Client: The target is a bacterial DUF2695 domain-containing protein.

Target sequence: MVPATRNSQSDTSHDRRPPIPLSSLGDIFDHLDRTSMTGYECDHTFALTSTFLQKNNLPVEATLEWLGENGAGCDCEVIFNVCPEWEDAVGYTPPDEDDA

Starting minibinder sequence: SMSFEEKVEEALRILERGIELGLGMEDLYRELERRYRSGEISSRDDLADFVRLVKHPLWGRSKEAYKIFRRFRDLYREILQ

Predicted starting complex, target first:
């Protein structure tokens, strides 16, 4: 049965979008994964994520709020909690095990 | 998909690999095993709680720790399905 005409795909497909381009979200995941390999200790904040957003002129507060809504309270939780739900939509592939 | 028992076994295999890589995960391996045998870990939520505990010590340490962190992340996704 076809859904009611008032319920369009645009309402459903965009309700939970990040406030940044998906390519930028993927760049955040890549930055965090690569930095994790270099001996950067998580201080339980968004230090890396917020610095990346600032450097790229992306909305910091809105993006961090969105990440919190998606289960992240710090940089490592962006990878642990947010990345698994979004990596397919973003087209993100984690660094190769040999690179890790 | 993996059964609950297979997920516990996979968590133990990931910890064993961490031990082989020199990450000091021997106590965690014994603790997971102990909690599973005693029934303290008897549901998917119990296992998910354990996996959340191990992620912070791994993030930001080294390439070897990153490999183990990613394997736990993939398992965690499977646990929550």
């Amino acid at each position: 049965m076809v859904p009611a005409t008032r319920n369009s795909q645009s309402d459903t497909s965009h309700d939970r979008r990040p406030p940044i381009p998906l390519s930028s979200l993927g760049d955040i995941f890549d930055h965090l994964d690569r930095t994790s390999m270099t001996g950067y200790e998580c201080d339980h904040t968004f230090a890396l994520t917020s610095t990346f957003l600032q450097k790229n002129n992306l909305p910091v507060e809105a993006t961090l709020e969105w990440l919190g809504e998606n289960g992240a309270g710090c940089d490592c939780e962006v990878i642990f909690n947010v990345c698994p739900e979004w990596e397919d939509a973003v087209g993100y592939t984690p660094p190769d095990e040999d690179d890790a | 998909s993996m059964s609950f028992e297979e997920k516990v076994e996979e968590a133990l295999r990931i910890l064993e690999r961490g031990i082989e890589l020199g990450l000091g995960m021997e106590d965690l391996y014994r603790e997971l095993e102990r909690r599973y045998r005693s029934g303290e870990i008897s549901s998917r939520d119990d296992l998910a709680d354990f996996v959340r505990l191990v992620k912070h010590p791994l993030w930001g340490r080294s390439k070897e720790a990153y490999k183990i962190f990613r394997r736990f992340r993939d398992l965690y996704r499977e646990i929550l399905q």

Consultant: All the structures and binding effects we discuss are computed predictions, not measurements.

Client: Is changing the binder's Lys55 to Pro likely to harm binding?

Consultant: No, it is predicted to be neutral. In helix 3, Lys55 forms a salt bridge with target Glu77 and rests against target Phe80. Proline keeps only the Phe80 contact, while binder His56 and Phe72 pick up contacts with target Glu77 and Phe80, respectively. The salt bridge seems dispensable. The starting design remains the parent sequence, the one we build on.

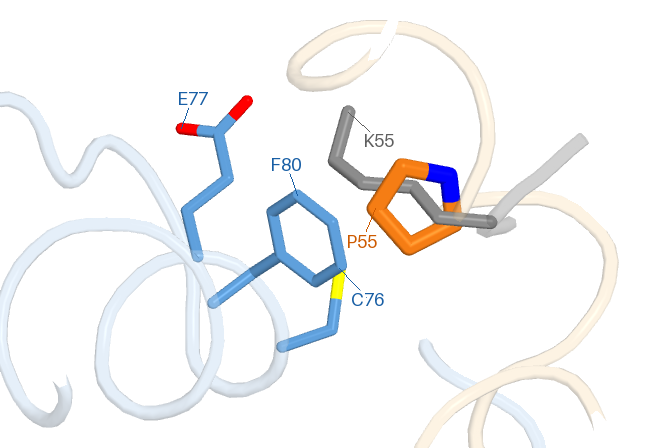
Lys55 to Pro beside target Glu77 and Phe80, with the old side chain gray, the new one orange and target residues blue. Each close-up shows one of several predicted models, with close polar atoms joined by dashes; the text follows the consensus of the predictions, so the two can differ.

Client: What do you predict for complex formation with Lys55 to Leu, Tyr66 to Arg and Arg77 to Tyr?

Consultant: It is predicted to be unaffected, so the parent sequence stays. In helix 4, Arg66 gains salt bridges to target Asp33 and Glu97. However, Leu55 gives up the bridge to target Glu77, and Tyr77 those to target Glu87 and Asp88. Gains and losses may cancel.

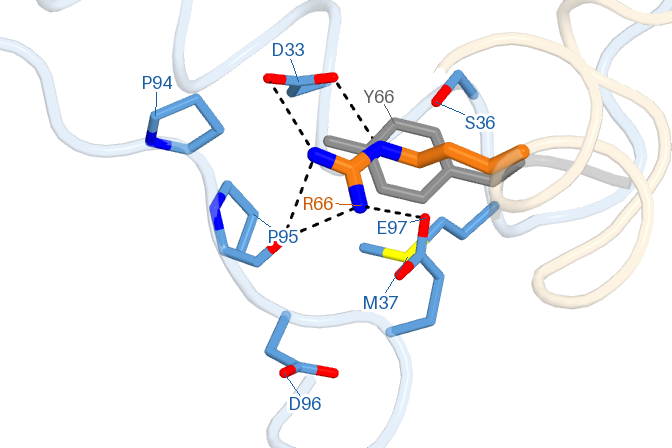
Tyr66 to Arg near target Asp33, Met37 and Glu97.

Client: Is binding lost with Trp59 to Phe?

Consultant: No, it is predicted to be preserved. This loop tryptophan nestles against target Leu32, Ser36, Cys42 and Cys76. Phenylalanine loses the target's Leu32 but adds its Asp75 and Ile79, so another aromatic ring appears to serve. With no clear gain, Trp59 stays.

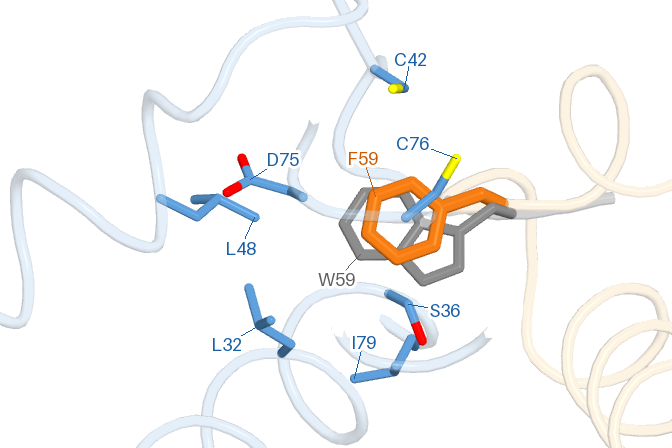
Trp59 to Phe among target Leu32, Ser36, Cys42 and Cys76.

Client: Imagine a variant differing from the parent sequence only by Ser42 to Ala. How would its affinity compare?

Consultant: Its predicted affinity is higher, and Ala42 is carried forward. Neither residue at this loop position makes lasting contact with the target, and binder Lys63 loses its contact with target Ala100. The contacts do not explain the gain.

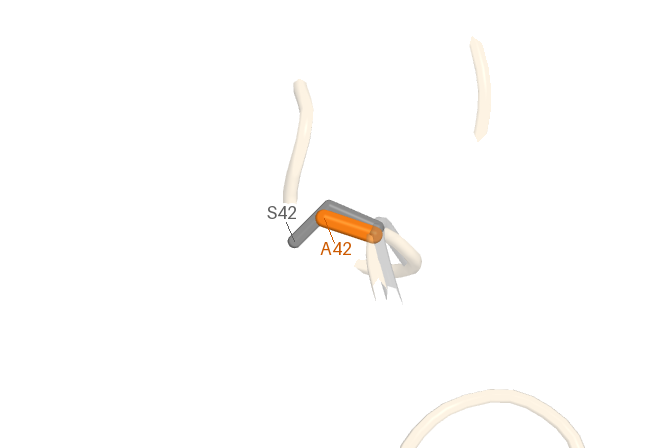
Ser42 to Ala, with the old binder overlaid on the new pose and no target residue close enough to draw.

Client: Are Pro57 to Asp, Tyr66 to Arg and Arg77 to Tyr together likely to be harmful?

Consultant: No, a large benefit is predicted, and all three enter the parent sequence. Arg66 pairs its positive charge with target Asp33. Tyr77 trades a salt bridge with target Glu87 for contact with target Pro84 and a hydrogen bond to the backbone of target Asn81. Asp57, in helix 3, has no stable target partner, but nearby binder Gly60 and Arg61 gain backbone hydrogen bonds to target Gly39. Replacing proline may let that loop settle, though this variant isolates no single substitution.

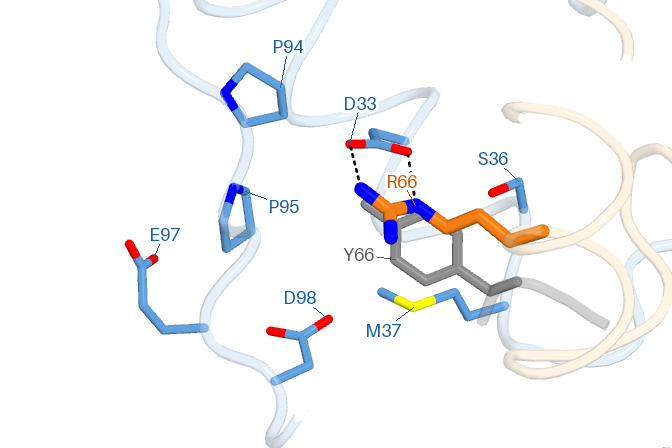
Tyr66 to Arg beside target Asp33 and Met37.

Client: How should Arg66 to Tyr, Tyr77 to Arg and Gln81 to Asn affect complex formation?

Consultant: It is predicted to be strongly disfavoured, so none is kept. Tyr66 cannot form the salt bridge to target Asp33, Arg77 moves its backbone partner from target Asn81 to Pro84, and the binder loop loses its bonds to target Gly39. The binder's terminal residue 81 has no persistent contact either way, so the two reversions are the likelier causes.

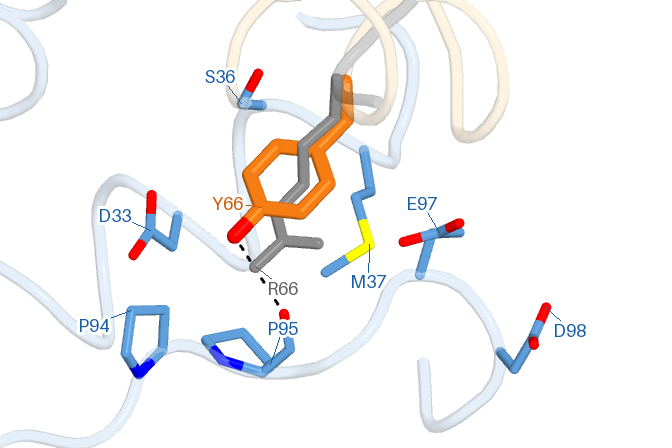
Arg66 to Tyr near target Asp33, Met37 and Pro95.

Client: Is binding lost with Lys55 to Arg, Ser62 to Arg and Arg70 to Ala?

Consultant: Yes, predicted binding declines sharply, and the variant is dropped. It has no reliable bound arrangement, so only the old contacts offer clues. Loop residue Ser62 just grazes target Ser36 and Met37, where arginine may not fit, and alanine probably cannot reach target Pro94 as Arg70 does. Arg55 could also disturb the pairing with target Glu77.

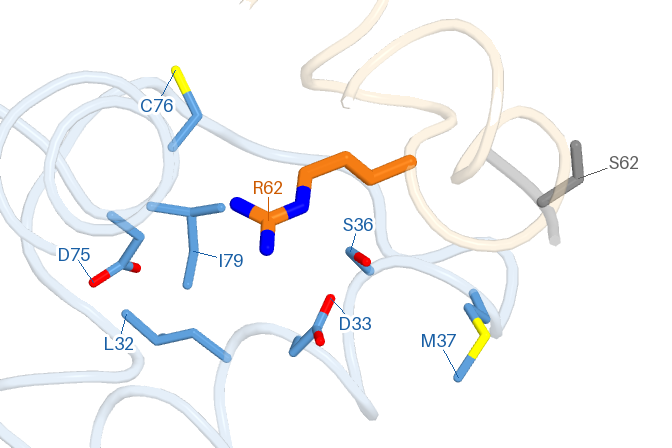
Ser62 to Arg, overlaid on the parent's pose near target Ser36 and Met37.

Client: Suppose we change Lys67 to Tyr, Phe69 to His and Phe72 to Gln. How would affinity compare?

Consultant: It is predicted to be far lower, and the parent sequence stands. Of these helix 4 residues, Phe69 lies against target Cys76, Ile79 and Phe80, while the others hardly reach the target. Putting polar groups by that hydrophobic patch is a plausible cause, but the variant's placement is too uncertain to show new contacts.

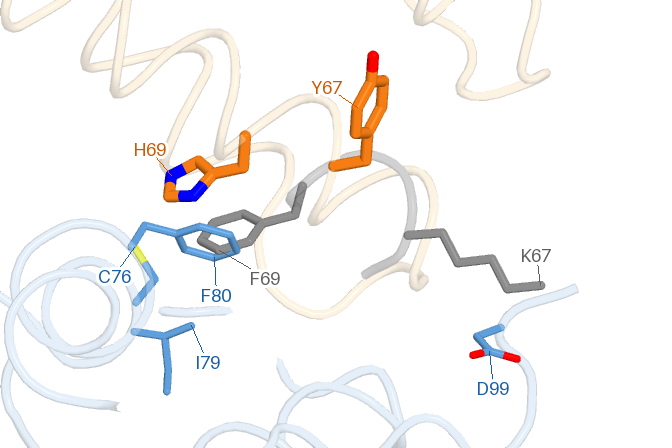
Phe69 to His and Lys67 to Tyr, with target Cys76, Ile79, Phe80 and Asp99.

Client: Are Trp59 to Arg, Phe69 to Leu and Phe72 to Leu likely to hurt binding?

Consultant: Yes, severe harm is predicted, and they are set aside. Trp59 now fills a pocket lined by target Leu32, Ser36, Tyr40, Cys42, Leu48, Asp75 and Cys76. Much of that lining is nonpolar and probably suits arginine poorly. No dependable complex emerges, and with three aromatic residues replaced at once, the blame cannot be divided.

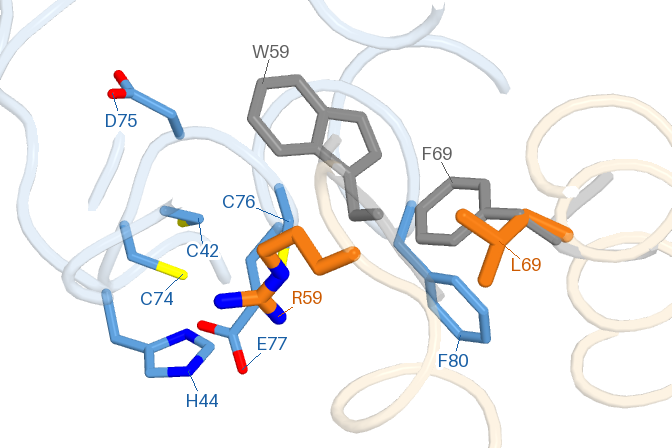
Trp59 to Arg and Phe69 to Leu, overlaid on the parent's pose near target Cys42, Cys76 and Phe80.

Client: Predict the effect of Trp59 to Ala alone on complex formation.

Consultant: It is predicted to be strongly disfavoured, so Trp59 stays. The variant finds no convincing fit, presumably because a methyl group leaves the pocket empty. Since phenylalanine is tolerated in the starting design, the need seems to be for a large hydrophobic ring.

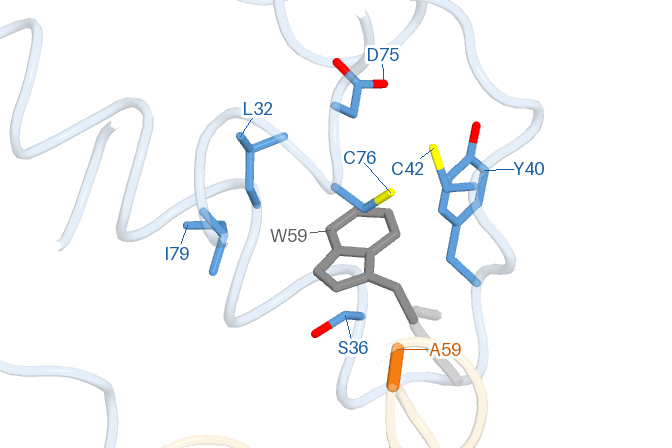
Trp59 to Ala among target Leu32, Tyr40, Cys42 and Cys76.

Client: Is binding lost with Tyr76 to Phe?

Consultant: Yes, modelled binding falls steeply, and Tyr76 is retained. This helix 4 tyrosine leans on target Phe80, and the variant cannot be placed with confidence. Only a hydroxyl is removed, and it has no evident hydrogen bond to the target, so the contacts leave this result unexplained.

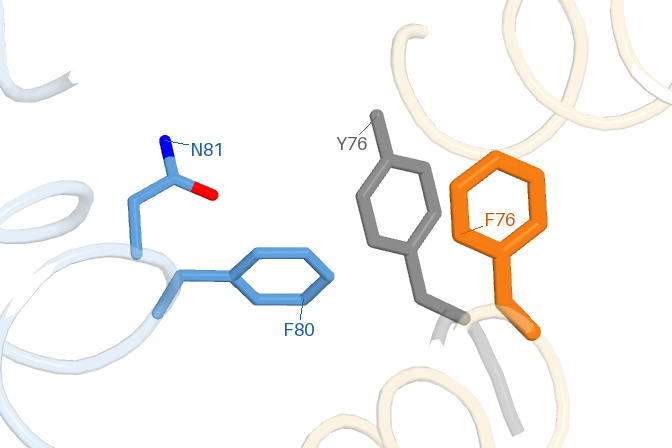
Tyr76 to Phe, overlaid on the parent's pose beside target Phe80 and Asn81.

Client: Imagine only Lys55 to Leu. How would affinity compare with the parent sequence?

Consultant: Higher affinity is predicted, and Leu55 is adopted. Leucine gives up the salt bridge to target Glu77 but stays against target Phe80. Binder His56 gains contact with both, and binder Trp59 reaches target Ile79. Closer nonpolar packing may outweigh the lost charge pair, although the earlier neutral variant containing Leu55 suggests that context matters.

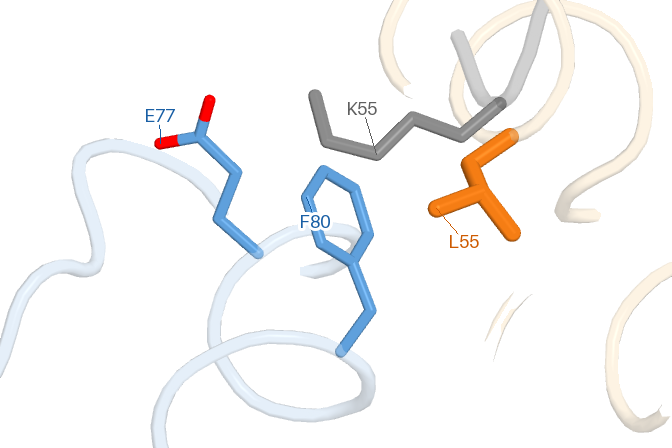
Lys55 to Leu beside target Glu77 and Phe80.

Client: Is Arg66 to Tyr on its own likely to be harmful?

Consultant: Yes, it is predicted to weaken binding, so Arg66 stays. Arginine here forms salt bridges with target Asp33 and Glu97. Tyrosine hydrogen bonds to Asp33 and still touches target Met37, but forms neither bridge. This suggests that positive charge suits this acidic region in the current parent sequence.

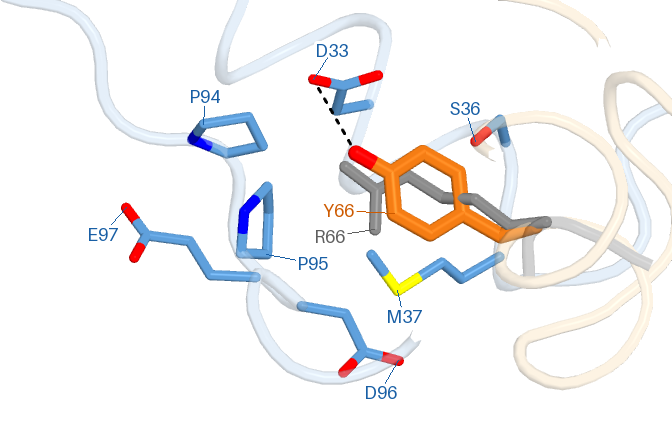
Arg66 to Tyr near target Asp33, Met37, Asp96 and Glu97.

Client: What is the outlook for complex formation with Phe69 to Leu?

Consultant: It is predicted to be strongly disfavoured, and Phe69 is kept. The ring sits against target Ile79 and Phe80, and with leucine no trustworthy binding mode appears. Hydrophobicity alone seems insufficient, and the ring's size and flat shape probably matter.

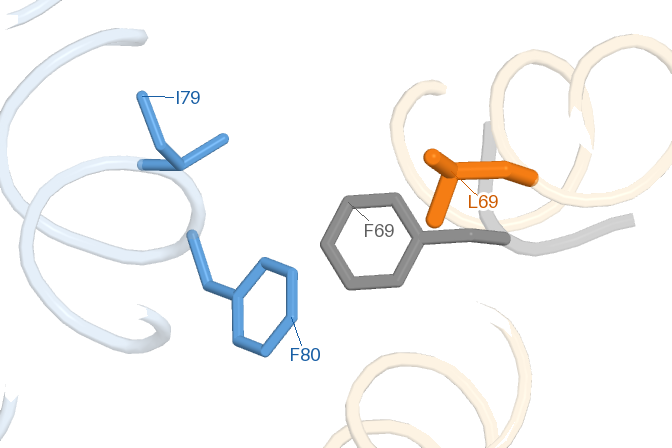
Phe69 to Leu beside target Ile79 and Phe80.

Client: Does Ser62 to Met cost any binding?

Consultant: Yes, a large decline is predicted, so Ser62 remains. Serine only brushes target Ser36 and Met37, and the methionine variant has no well-defined position on the target. Together with the earlier variant containing Arg62, this hints that the loop cannot accommodate a long side chain here.

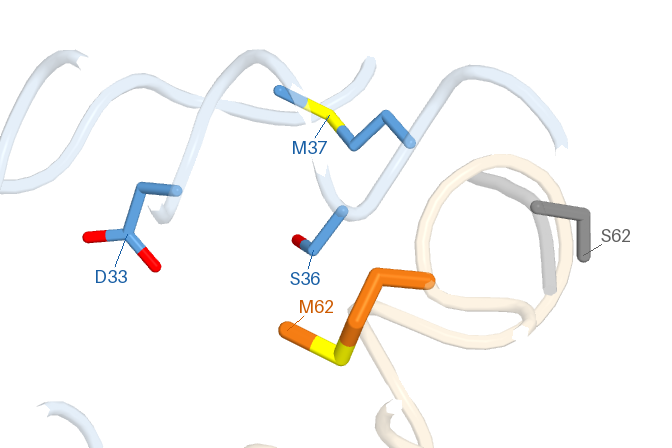
Ser62 to Met, overlaid on the parent's pose near target Asp33, Ser36 and Met37.

Client: Picture the parent sequence with just Arg70 to Trp. How would its affinity compare?

Consultant: It is expected to be much lower, and Arg70 stays. Tryptophan reaches from helix 4 to target Asp33, Ile79 and Pro94. But target Glu97 loses its salt bridges with binder residues 66 and 70 and its hydrogen bond with binder Lys67. The new contacts apparently cannot replace that polar network.

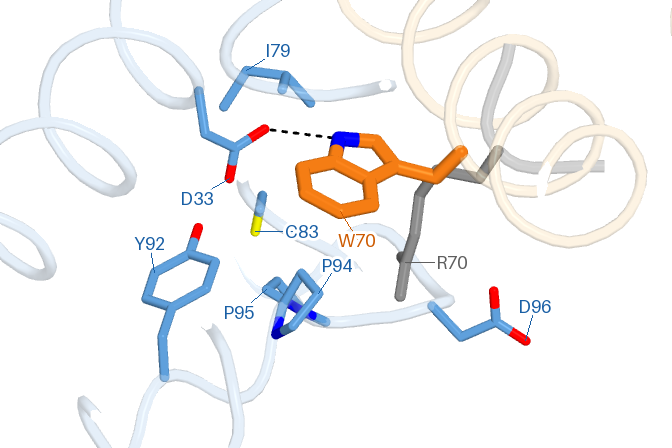
Arg70 to Trp among target Asp33, Ile79 and Pro94.

Client: Are Glu9 to Arg, Leu55 to Arg and Arg66 to Tyr likely to damage binding?

Consultant: Yes, heavy damage is predicted, and none is adopted. Tyr66 again forfeits the salt bridges to target Asp33 and Glu97. Arg55 still touches target Phe80, but binder His56 loses its hold on target Cys76 and Glu77. Binder position 9, in helix 1, makes no lasting contact. The drop is larger than with Tyr66 alone, so at least one other substitution probably contributes.

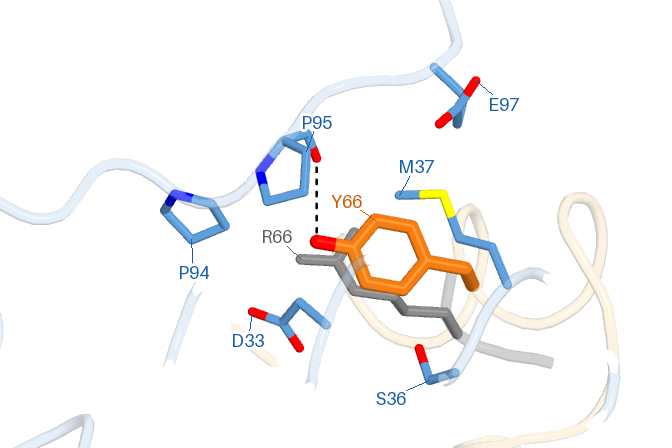
Arg66 to Tyr with target Asp33, Met37, Pro95 and Glu97.

Client: Predict how Arg73 to Lys affects complex formation.

Consultant: It is predicted to be favoured, and Lys73 joins the parent sequence. In helix 4, Arg73 touches target Ile79, Phe80 and Pro84 and hydrogen bonds to the Ile79 backbone. Lysine keeps only the Phe80 contact, while binder Arg66 gains one with target Pro95. The charge is unchanged, and the contacts give no clear reason for the improvement.

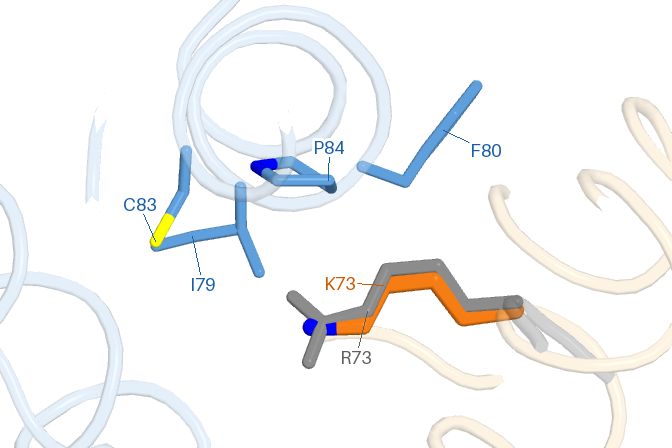
Arg73 to Lys near target Ile79, Phe80 and Pro84.

Client: Is binding lost with Arg52 to Phe?

Consultant: Yes, computed binding drops greatly, so Arg52 is kept. Both side chains reach target Phe80 from helix 3, and phenylalanine also meets target Glu77. Binder Trp59 loses target Ile79, and binder Arg66 loses its packing against target Pro95. A nonpolar ring may suit this acidic surface less well than a positive charge.

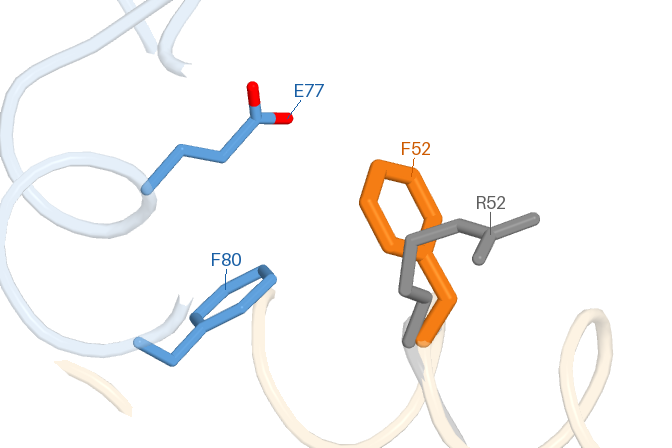
Arg52 to Phe beside target Glu77 and Phe80.

Client: Which design comes out best overall?

Consultant: The one carrying Ser42 to Ala, Lys55 to Leu, Pro57 to Asp, Tyr66 to Arg, Arg73 to Lys and Arg77 to Tyr. It is predicted to bind far better than the starting design, with a confidently modelled interface.

Final sequence: SMSFEEKVEEALRILERGIELGLGMEDLYRELERRYRSGEIASRDDLADFVRLVLHDLWGRSKEARKIFRRFKDLYYEILQ

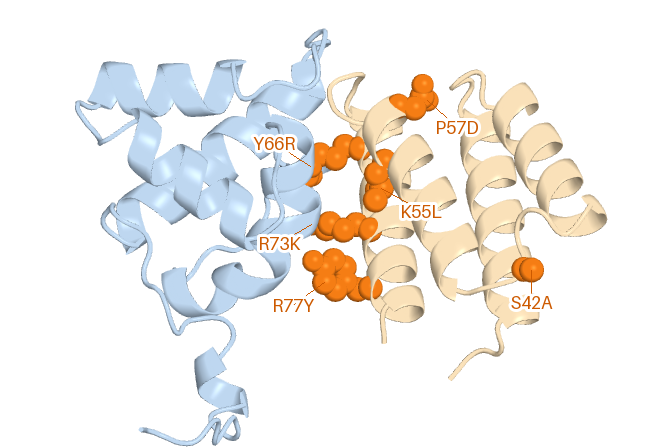
The final complex, with the target pale blue, the binder pale orange and side chains that differ from the start as orange spheres.

Client: What does this target want from a binder?

Consultant: The predictions favour aromatic anchors supported by positive charge. Binder position 59 needs a large ring for the pocket around target Leu32, Cys42 and Cys76. Nearby, binder His56 hydrogen bonds to target His44 and Glu77, and binder Gly60 to the target backbone. Target Phe80 is the other hub, where the binder does best with Phe69, Tyr76, Leu55, Arg52 and Lys73. Arginines at binder positions 66 and 70 suit the acidic patch of target Asp33 and Glu97. Binder Ala42 helps without direct contact, while Asp57 and Tyr77 are supported only as part of a group.

The predictions argue against stripping the ring from binder position 59 or 69, removing the hydroxyl at 76, putting a long side chain at 62, or exchanging the arginines at 52, 66 and 70 for aromatic residues, even when those make new contacts.